Our starting design is an 82-residue helical minibinder, modelled with its first and third helices lying against a PadR N-terminal domain-containing transcription regulator from Alphaproteobacteria. Every structure here is a prediction, and every binding outcome is inferred from those predictions, with nothing measured.

The target sequence is: MFGASNKEFEILDLLKSGNRLYGLEMVNASDTLKRGSIYVFLGRMVEKGWLESAQEKEETVPGLPRRLYWITGKGKAVYDRAVATRQQFNAWDIEGAGV

The starting binder is: SGPFAGFARRVARRLAKSFAALAKTFSRRQRRALRRLERRVARLLRQLARARTLREARRLKQQMFEAIFGFLMRDGAGSDDQ

Co-folded model of the target and the binder:
Amino acid sequence: MFGASNKEFEILDLLKSGNRLYGLEMVNASDTLKRGSIYVFLGRMVEKGWLESAQEKEETVPGLPRRLYWITGKGKAVYDRAVATRQQFNAWDIEGAGV
Amino acid sequence: SGPFAGFARRVARRLAKSFAALAKTFSRRQRRALRRLERRVARLLRQLARARTLREARRLKQQMFEAIFGFLMRDGAGSDDQ
């Protein structure tokens, strides 16, 4: 359940600056994203409007077209809210409350 | 009541304000999802108020975080949920 949200958050984090990456570049940049599952997450995130993608116009390797992915405004808003929520929860000090 | 009841009350008040603000900008579908989240969070806060150990309190705080985080990633996008 929350594992899928963590994978989606990591993809947004990799794309947060508006850069464009191939799926395998994201796998290579992450300890948790896997080649066997990343395209399921990418497809769902494009469907939700968080990312856009385009087939590579010119194949750099003949017969091996790749898709570039990048974050949308909606995706950035989701990412920023997720970051703010994590920061809020990290700031809550249970130990001080438990005295 | 346990040693974390005061903390639980403070979190409840802050979350109630945040959820009320979100509800004003939400569609009917998003409001239904928010009400389900509110019920789960209320249950977790009641457990937190009864918690006796710091380990238990930390686990419940983490569970609340994950519930809210999942909601935001899934239902809280806002502008395109028609």

At one end of the interface, binder Phe4, Phe7, Leu54 and Ala57 gather around target Ile94, while helix 1 covers target Trp92. Helix 3 runs past target Phe89 and Thr85 toward target Phe9 and Trp50, and the binder's tail reaches target Arg81 and Lys74. We compare each design with the best so far, which we call the template.

We begin in helix 1 with Leu15Trp, and predicted binding is essentially unchanged. The binder's leucine rests against target Trp92, and the tryptophan extends to target Gln88 and Phe89 as well. Meanwhile, binder Arg14 loses its contact with Trp92, so the gains and the loss may cancel. We keep the leucine.

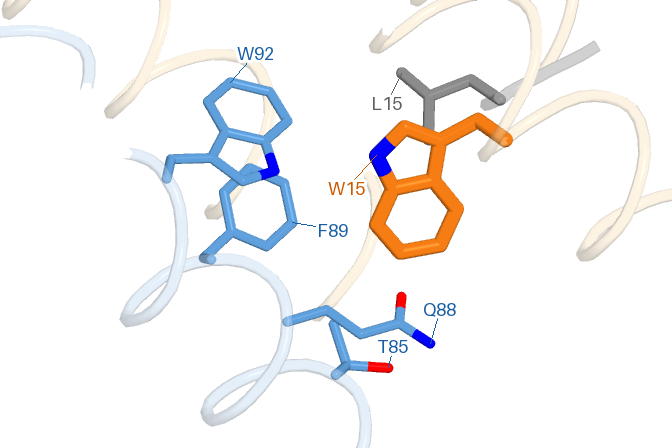
Leu15Trp is shown with the old side chain in gray, the new one in orange, and target Thr85, Gln88, Phe89 and Trp92 in blue. These views use one predicted model apiece and draw its polar contacts as dashes; the discussion ignores those that don't recur across predictions.

Next comes Ile68Ser, in helix 3, which scores far above the template. Both side chains touch target Phe89, and the new contacts appear elsewhere: binder Pro3 meets target Gly98, binder Leu15 reaches target Phe89, and binder Ser18 hydrogen bonds to target Gln88. Removing the isoleucine may let helix 1 settle more favorably against the target. This design becomes the template.

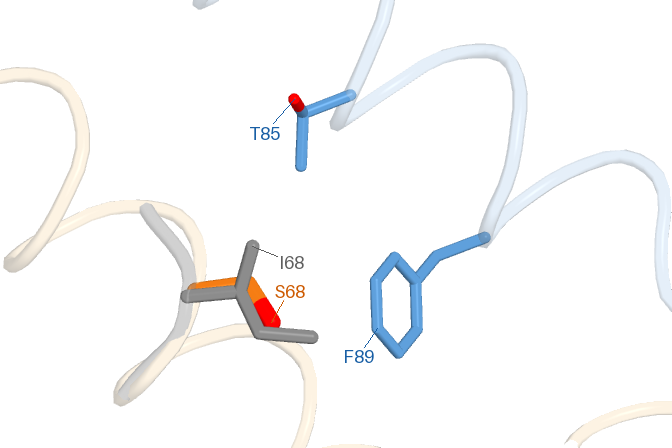
Ile68Ser is shown beside target Thr85 and Phe89.

One turn along the helix, Leu72Gly greatly reduces predicted binding. The leucine lies against target Thr85, whereas glycine only grazes target Val78 and Arg81. Other contacts go too, including binder Phe4 with target Ile94 and the hydrogen bond from binder Lys61 to the backbone of target Trp92. Glycine removes nonpolar surface and tends to loosen helices, and either effect could contribute. Leu72 stays.

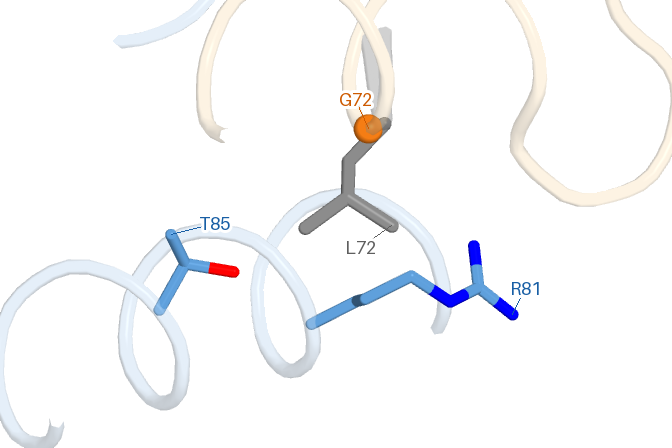
Leu72Gly appears with target Arg81 and Thr85.

With Phe4Glu, in the binder's opening loop, the modelled interaction gets much weaker. In the template, the phenylalanine ring covers target Ile94, Ala97 and Gly98. The glutamate design cannot be placed reliably, so we have no new contacts to interpret, but a charged group is plausibly a poor match for such a nonpolar patch. We retain Phe4.

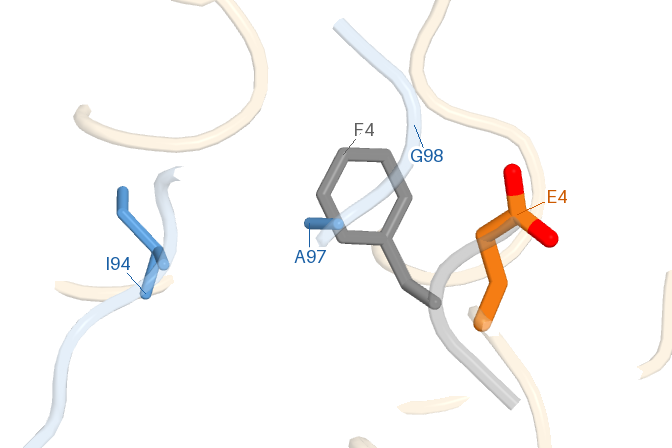
Phe4Glu is drawn with target Ile94, Ala97 and Gly98.

Back in helix 1, Arg14Glu is predicted to improve binding. Arginine leans on target Trp92, and glutamate keeps that contact while adding a hydrogen bond to the same residue. A carboxylate can accept a hydrogen bond from a tryptophan's ring NH, which arginine's side chain cannot. The replacement also reverses the charge, so the bond need not be the cause. We carry Glu14 forward alongside Ser68.

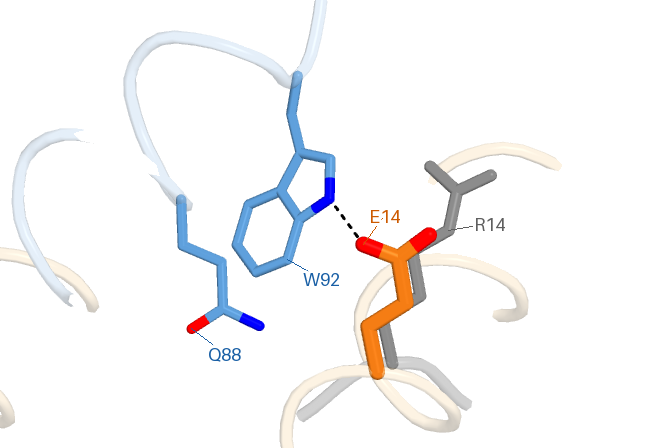
Arg14Glu is seen next to target Gln88 and Trp92.

Ser68Met scores about level with this new template. Serine touches target Phe89, and the longer methionine reaches target Thr85 too. Since a large nonpolar side chain is tolerated, small size alone seems not to explain serine's advantage over isoleucine. The template keeps Ser68.

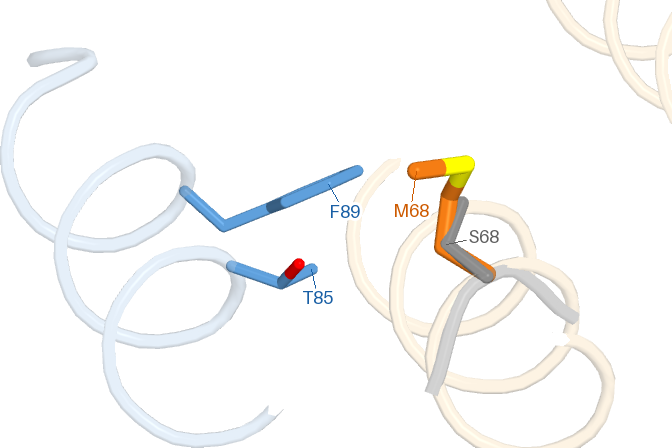
Ser68Met is pictured with target Thr85 and Phe89.

Glu14Trp leaves predicted binding about where it is. The glutamate's hydrogen bond goes, and the ring spreads over target Ala84, Thr85, Gln88 and Trp92. Among other shifts, binder Met73 gains a backbone hydrogen bond to target Lys48, while binder Ser18 loses its bond to target Gln88. Because such different residues do equally well, the earlier gain may owe something to simply removing arginine. We stay with Glu14.

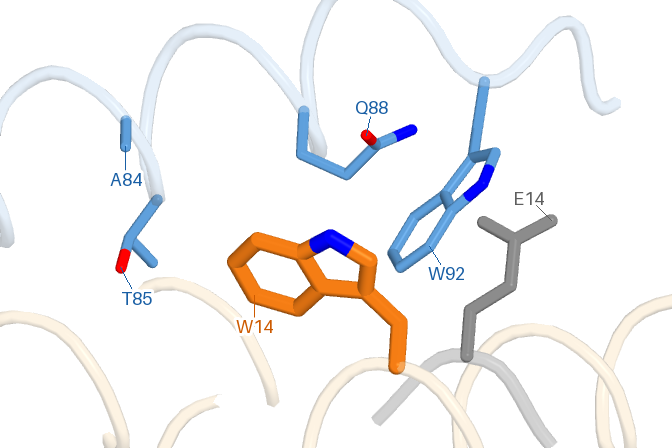
Glu14Trp is shown among target Ala84, Thr85, Gln88 and Trp92.

In the loop after helix 3, Gly76Asp makes no appreciable difference to the modelled interaction. The glycine backbone hydrogen bonds to target Arg81, whereas aspartate finds no consistent partner, despite a charge that might attract arginine. The contacts do not explain why losing the bond costs nothing. Gly76 remains.

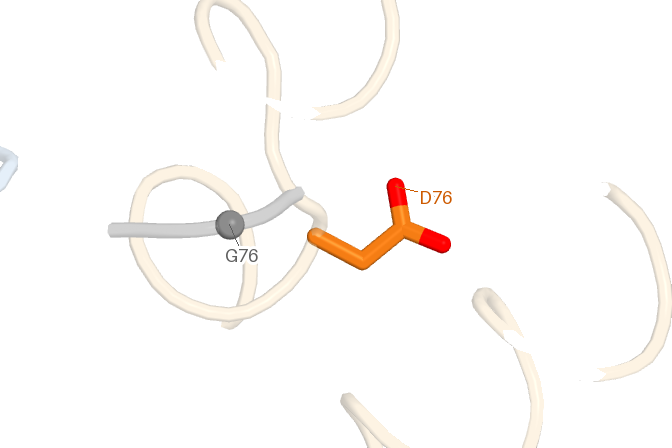
Gly76Asp is shown with the old binder laid onto the new pose, and no target residue is near enough to be drawn.

Lys61Trp, in helix 3, is predicted to impair binding. The lysine lies along target Phe89 and Ile94 and hydrogen bonds to the target backbone at Phe89 and Trp92. Tryptophan touches all of these residues, and target Phe2 besides, but the hydrogen bonds disappear. Neighboring contacts shift too, with binder Leu54 leaving target Ile94. Extra ring surface apparently cannot replace an amino group placed against backbone carbonyls, and we keep the lysine.

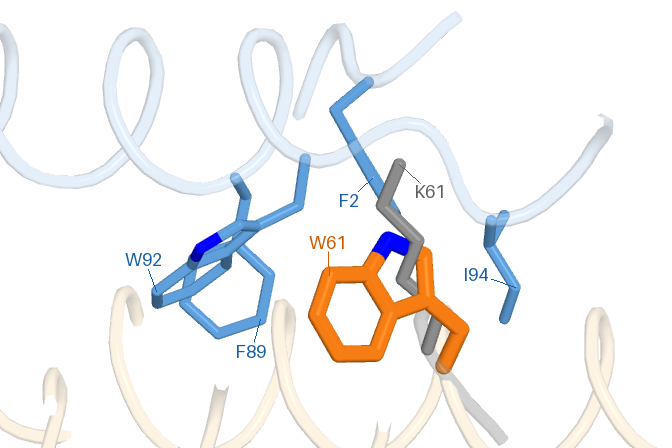
Lys61Trp appears amid target Phe2, Phe89, Trp92 and Ile94.

With Ser68Glu, predicted binding holds steady. The serine's contact with target Phe89 is exchanged for contact with target Thr85, including a hydrogen bond. This binder position can evidently accommodate a charge, perhaps because the threonine hydroxyl offers a polar partner. The template is unaltered.

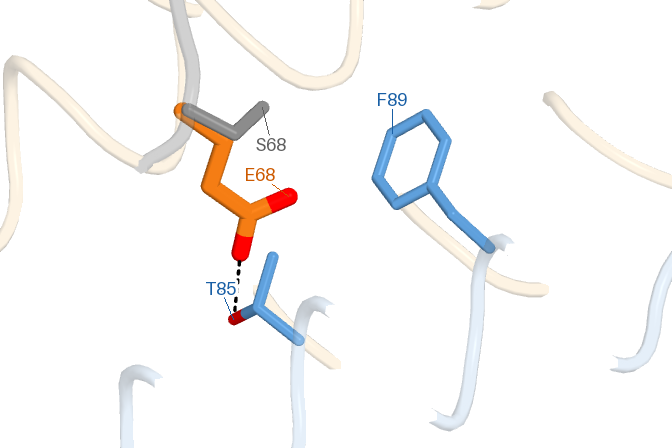
Ser68Glu is drawn beside target Thr85 and Phe89.

Ser68Thr also scores about the same as the template. Threonine keeps the contact with target Phe89 and adds target Thr85. Like isoleucine, it branches close to the backbone, so branching alone is an unlikely explanation for isoleucine's poor showing. The penalty seems particular to isoleucine among the residues tried, and the contacts do not settle why. We continue with serine.

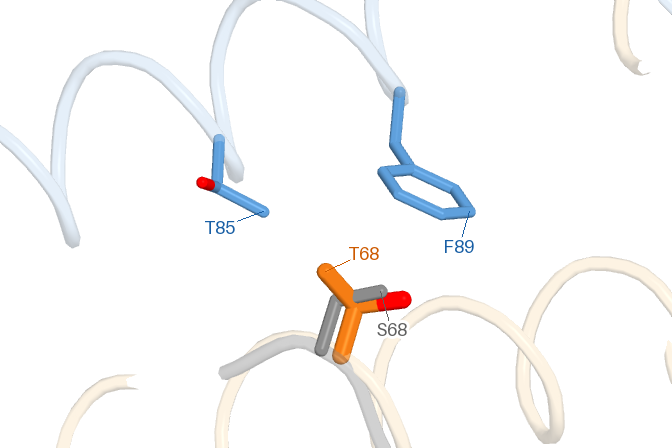
Ser68Thr is seen with target Thr85 and Phe89.

Lys61Tyr makes the modelled interaction weaker. Tyrosine touches target Phe2, Phe89, Trp92 and Ile94 and preserves the hydrogen bond to the Phe89 backbone, but lacks lysine's bond to the Trp92 backbone. As with tryptophan, binder Glu66 loses touch with target Phe2. Both aromatic replacements suggest that this site prefers a slender, flexible donor able to bridge the backbone carbonyls. Lys61 stays.

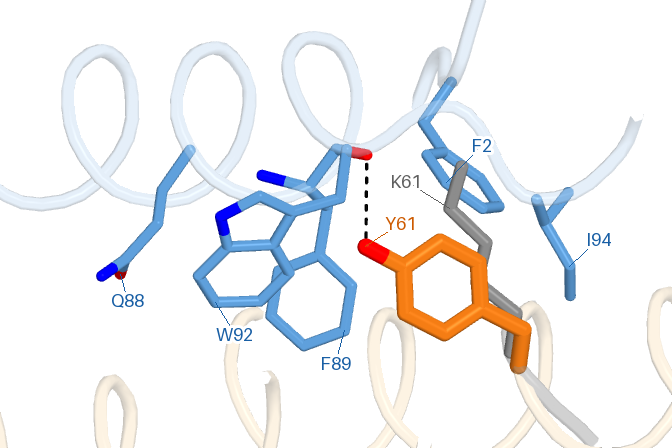
Lys61Tyr is pictured among target Phe2, Gln88, Phe89, Trp92 and Ile94.

Farther along helix 3, Phe69Leu scores below the template. The phenylalanine spans target Phe2, Ser5, Phe9 and Ala82, while leucine retains only Ala82. Both are hydrophobic, so the likely difference is reach: the ring extends to the target's N-terminal segment, and leucine falls short. We keep Phe69.

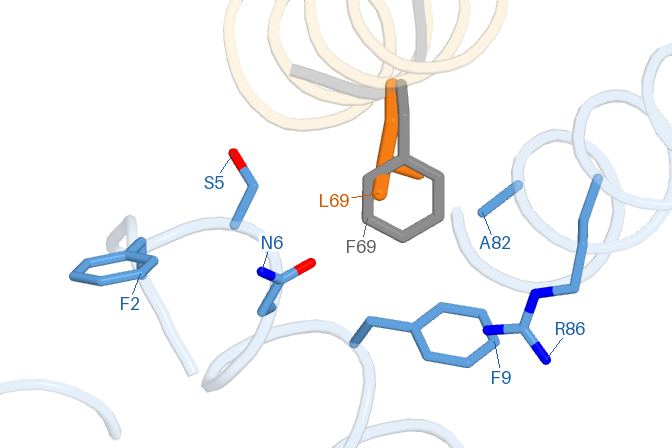
Phe69Leu is shown with target Phe2, Ser5, Asn6, Phe9, Ala82 and Arg86.

In the binder's tail, Gly78Pro greatly improves predicted binding. Glycine only brushes target Lys74 and Arg81, whereas proline sits against target Ala77 and Arg81. The binder's own Ala77 gains contact with target Lys74, although binder Ser68 no longer touches target Phe89. Proline restricts the backbone and supplies a nonpolar ring, so it may both steady the loop and help it fit the target helix. Pro78 joins Glu14 and Ser68 in the template.

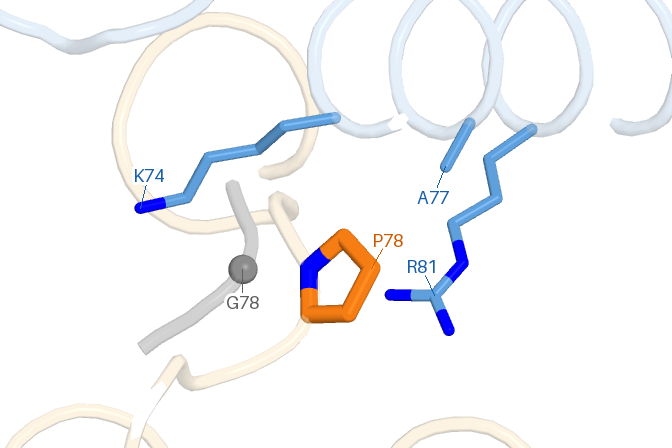
Gly78Pro appears beside target Lys74, Ala77 and Arg81.

Leu54Tyr, near the start of helix 3, leaves the modelled interaction about as strong as before. Both residues contact target Ile94 and Glu95, and tyrosine adds target Gly98 and a hydrogen bond to the Glu95 backbone. At this edge of the interface, such a bond may offer little over one with water. Leu54 is retained.

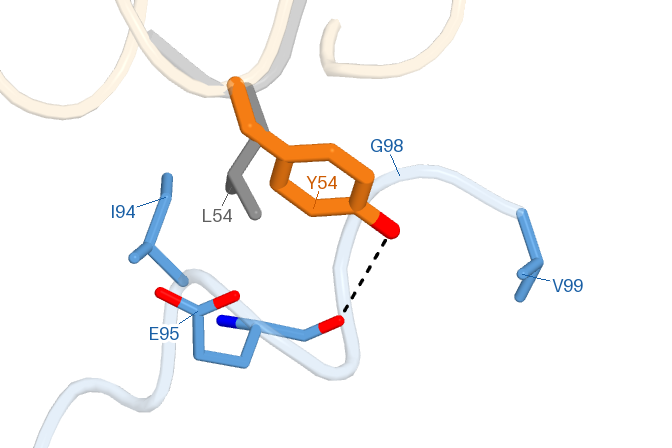
Leu54Tyr is drawn with target Ile94, Glu95, Gly98 and Val99.

Gly76Asn is predicted to impair binding severely. Asparagine still hydrogen bonds to target Arg81, as the glycine backbone does. However, binder Thr25 loses its own bond to that arginine and binder Pro78 leaves target Ala77, while helix 3 gains contacts with target Phe2 and Phe89. Recall that aspartate is tolerated here when binder position 78 is glycine. The proline-containing loop may depend more on Gly76, but both the replacement and the template differ, so we cannot separate the causes. We keep the glycine.

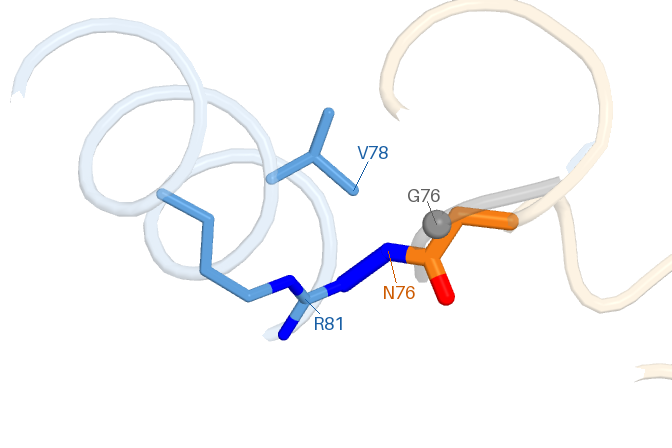
Gly76Asn is seen alongside target Val78 and Arg81.

The best design overall is therefore Arg14Glu/Ile68Ser/Gly78Pro, which scores far above the start and has a confidently predicted interface.

Its sequence is: SGPFAGFARRVARELAKSFAALAKTFSRRQRRALRRLERRVARLLRQLARARTLREARRLKQQMFEASFGFLMRDGAPSDDQ

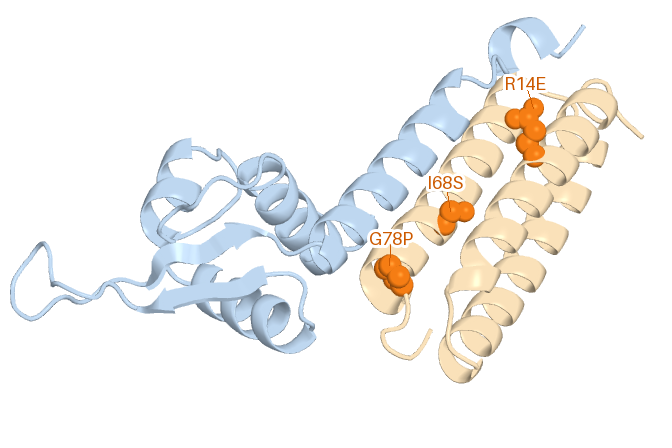
The whole final complex is shown with the target in pale blue, the binder in pale orange, and the Arg14Glu/Ile68Ser/Gly78Pro side chains as orange spheres.

So what does this target want from a binder? The predictions favor nonpolar cover along the interface, with binder Phe4 over target Ile94, Ala97 and Gly98, the ring of binder Phe69 between target Phe9 and Ala82, and binder Leu72 against target Arg81 and Thr85. They favor lysine at binder position 61, bonding to the target backbone at Phe89 and Trp92, and a tail that pairs Gly76 with Pro78 beside target Arg81. There is more freedom at binder position 14, where glutamate and tryptophan do equally well, and at 68, where serine, threonine, methionine and glutamate all serve.

On the binder, the predictions argue against isoleucine at 68, arginine at 14, glutamate at 4, tryptophan or tyrosine at 61, trimming the side chains at 69 or 72, and asparagine at 76 alongside Pro78. Larger aromatic residues at 15 and 54 touch more of the target, yet bring no predicted gain in binding.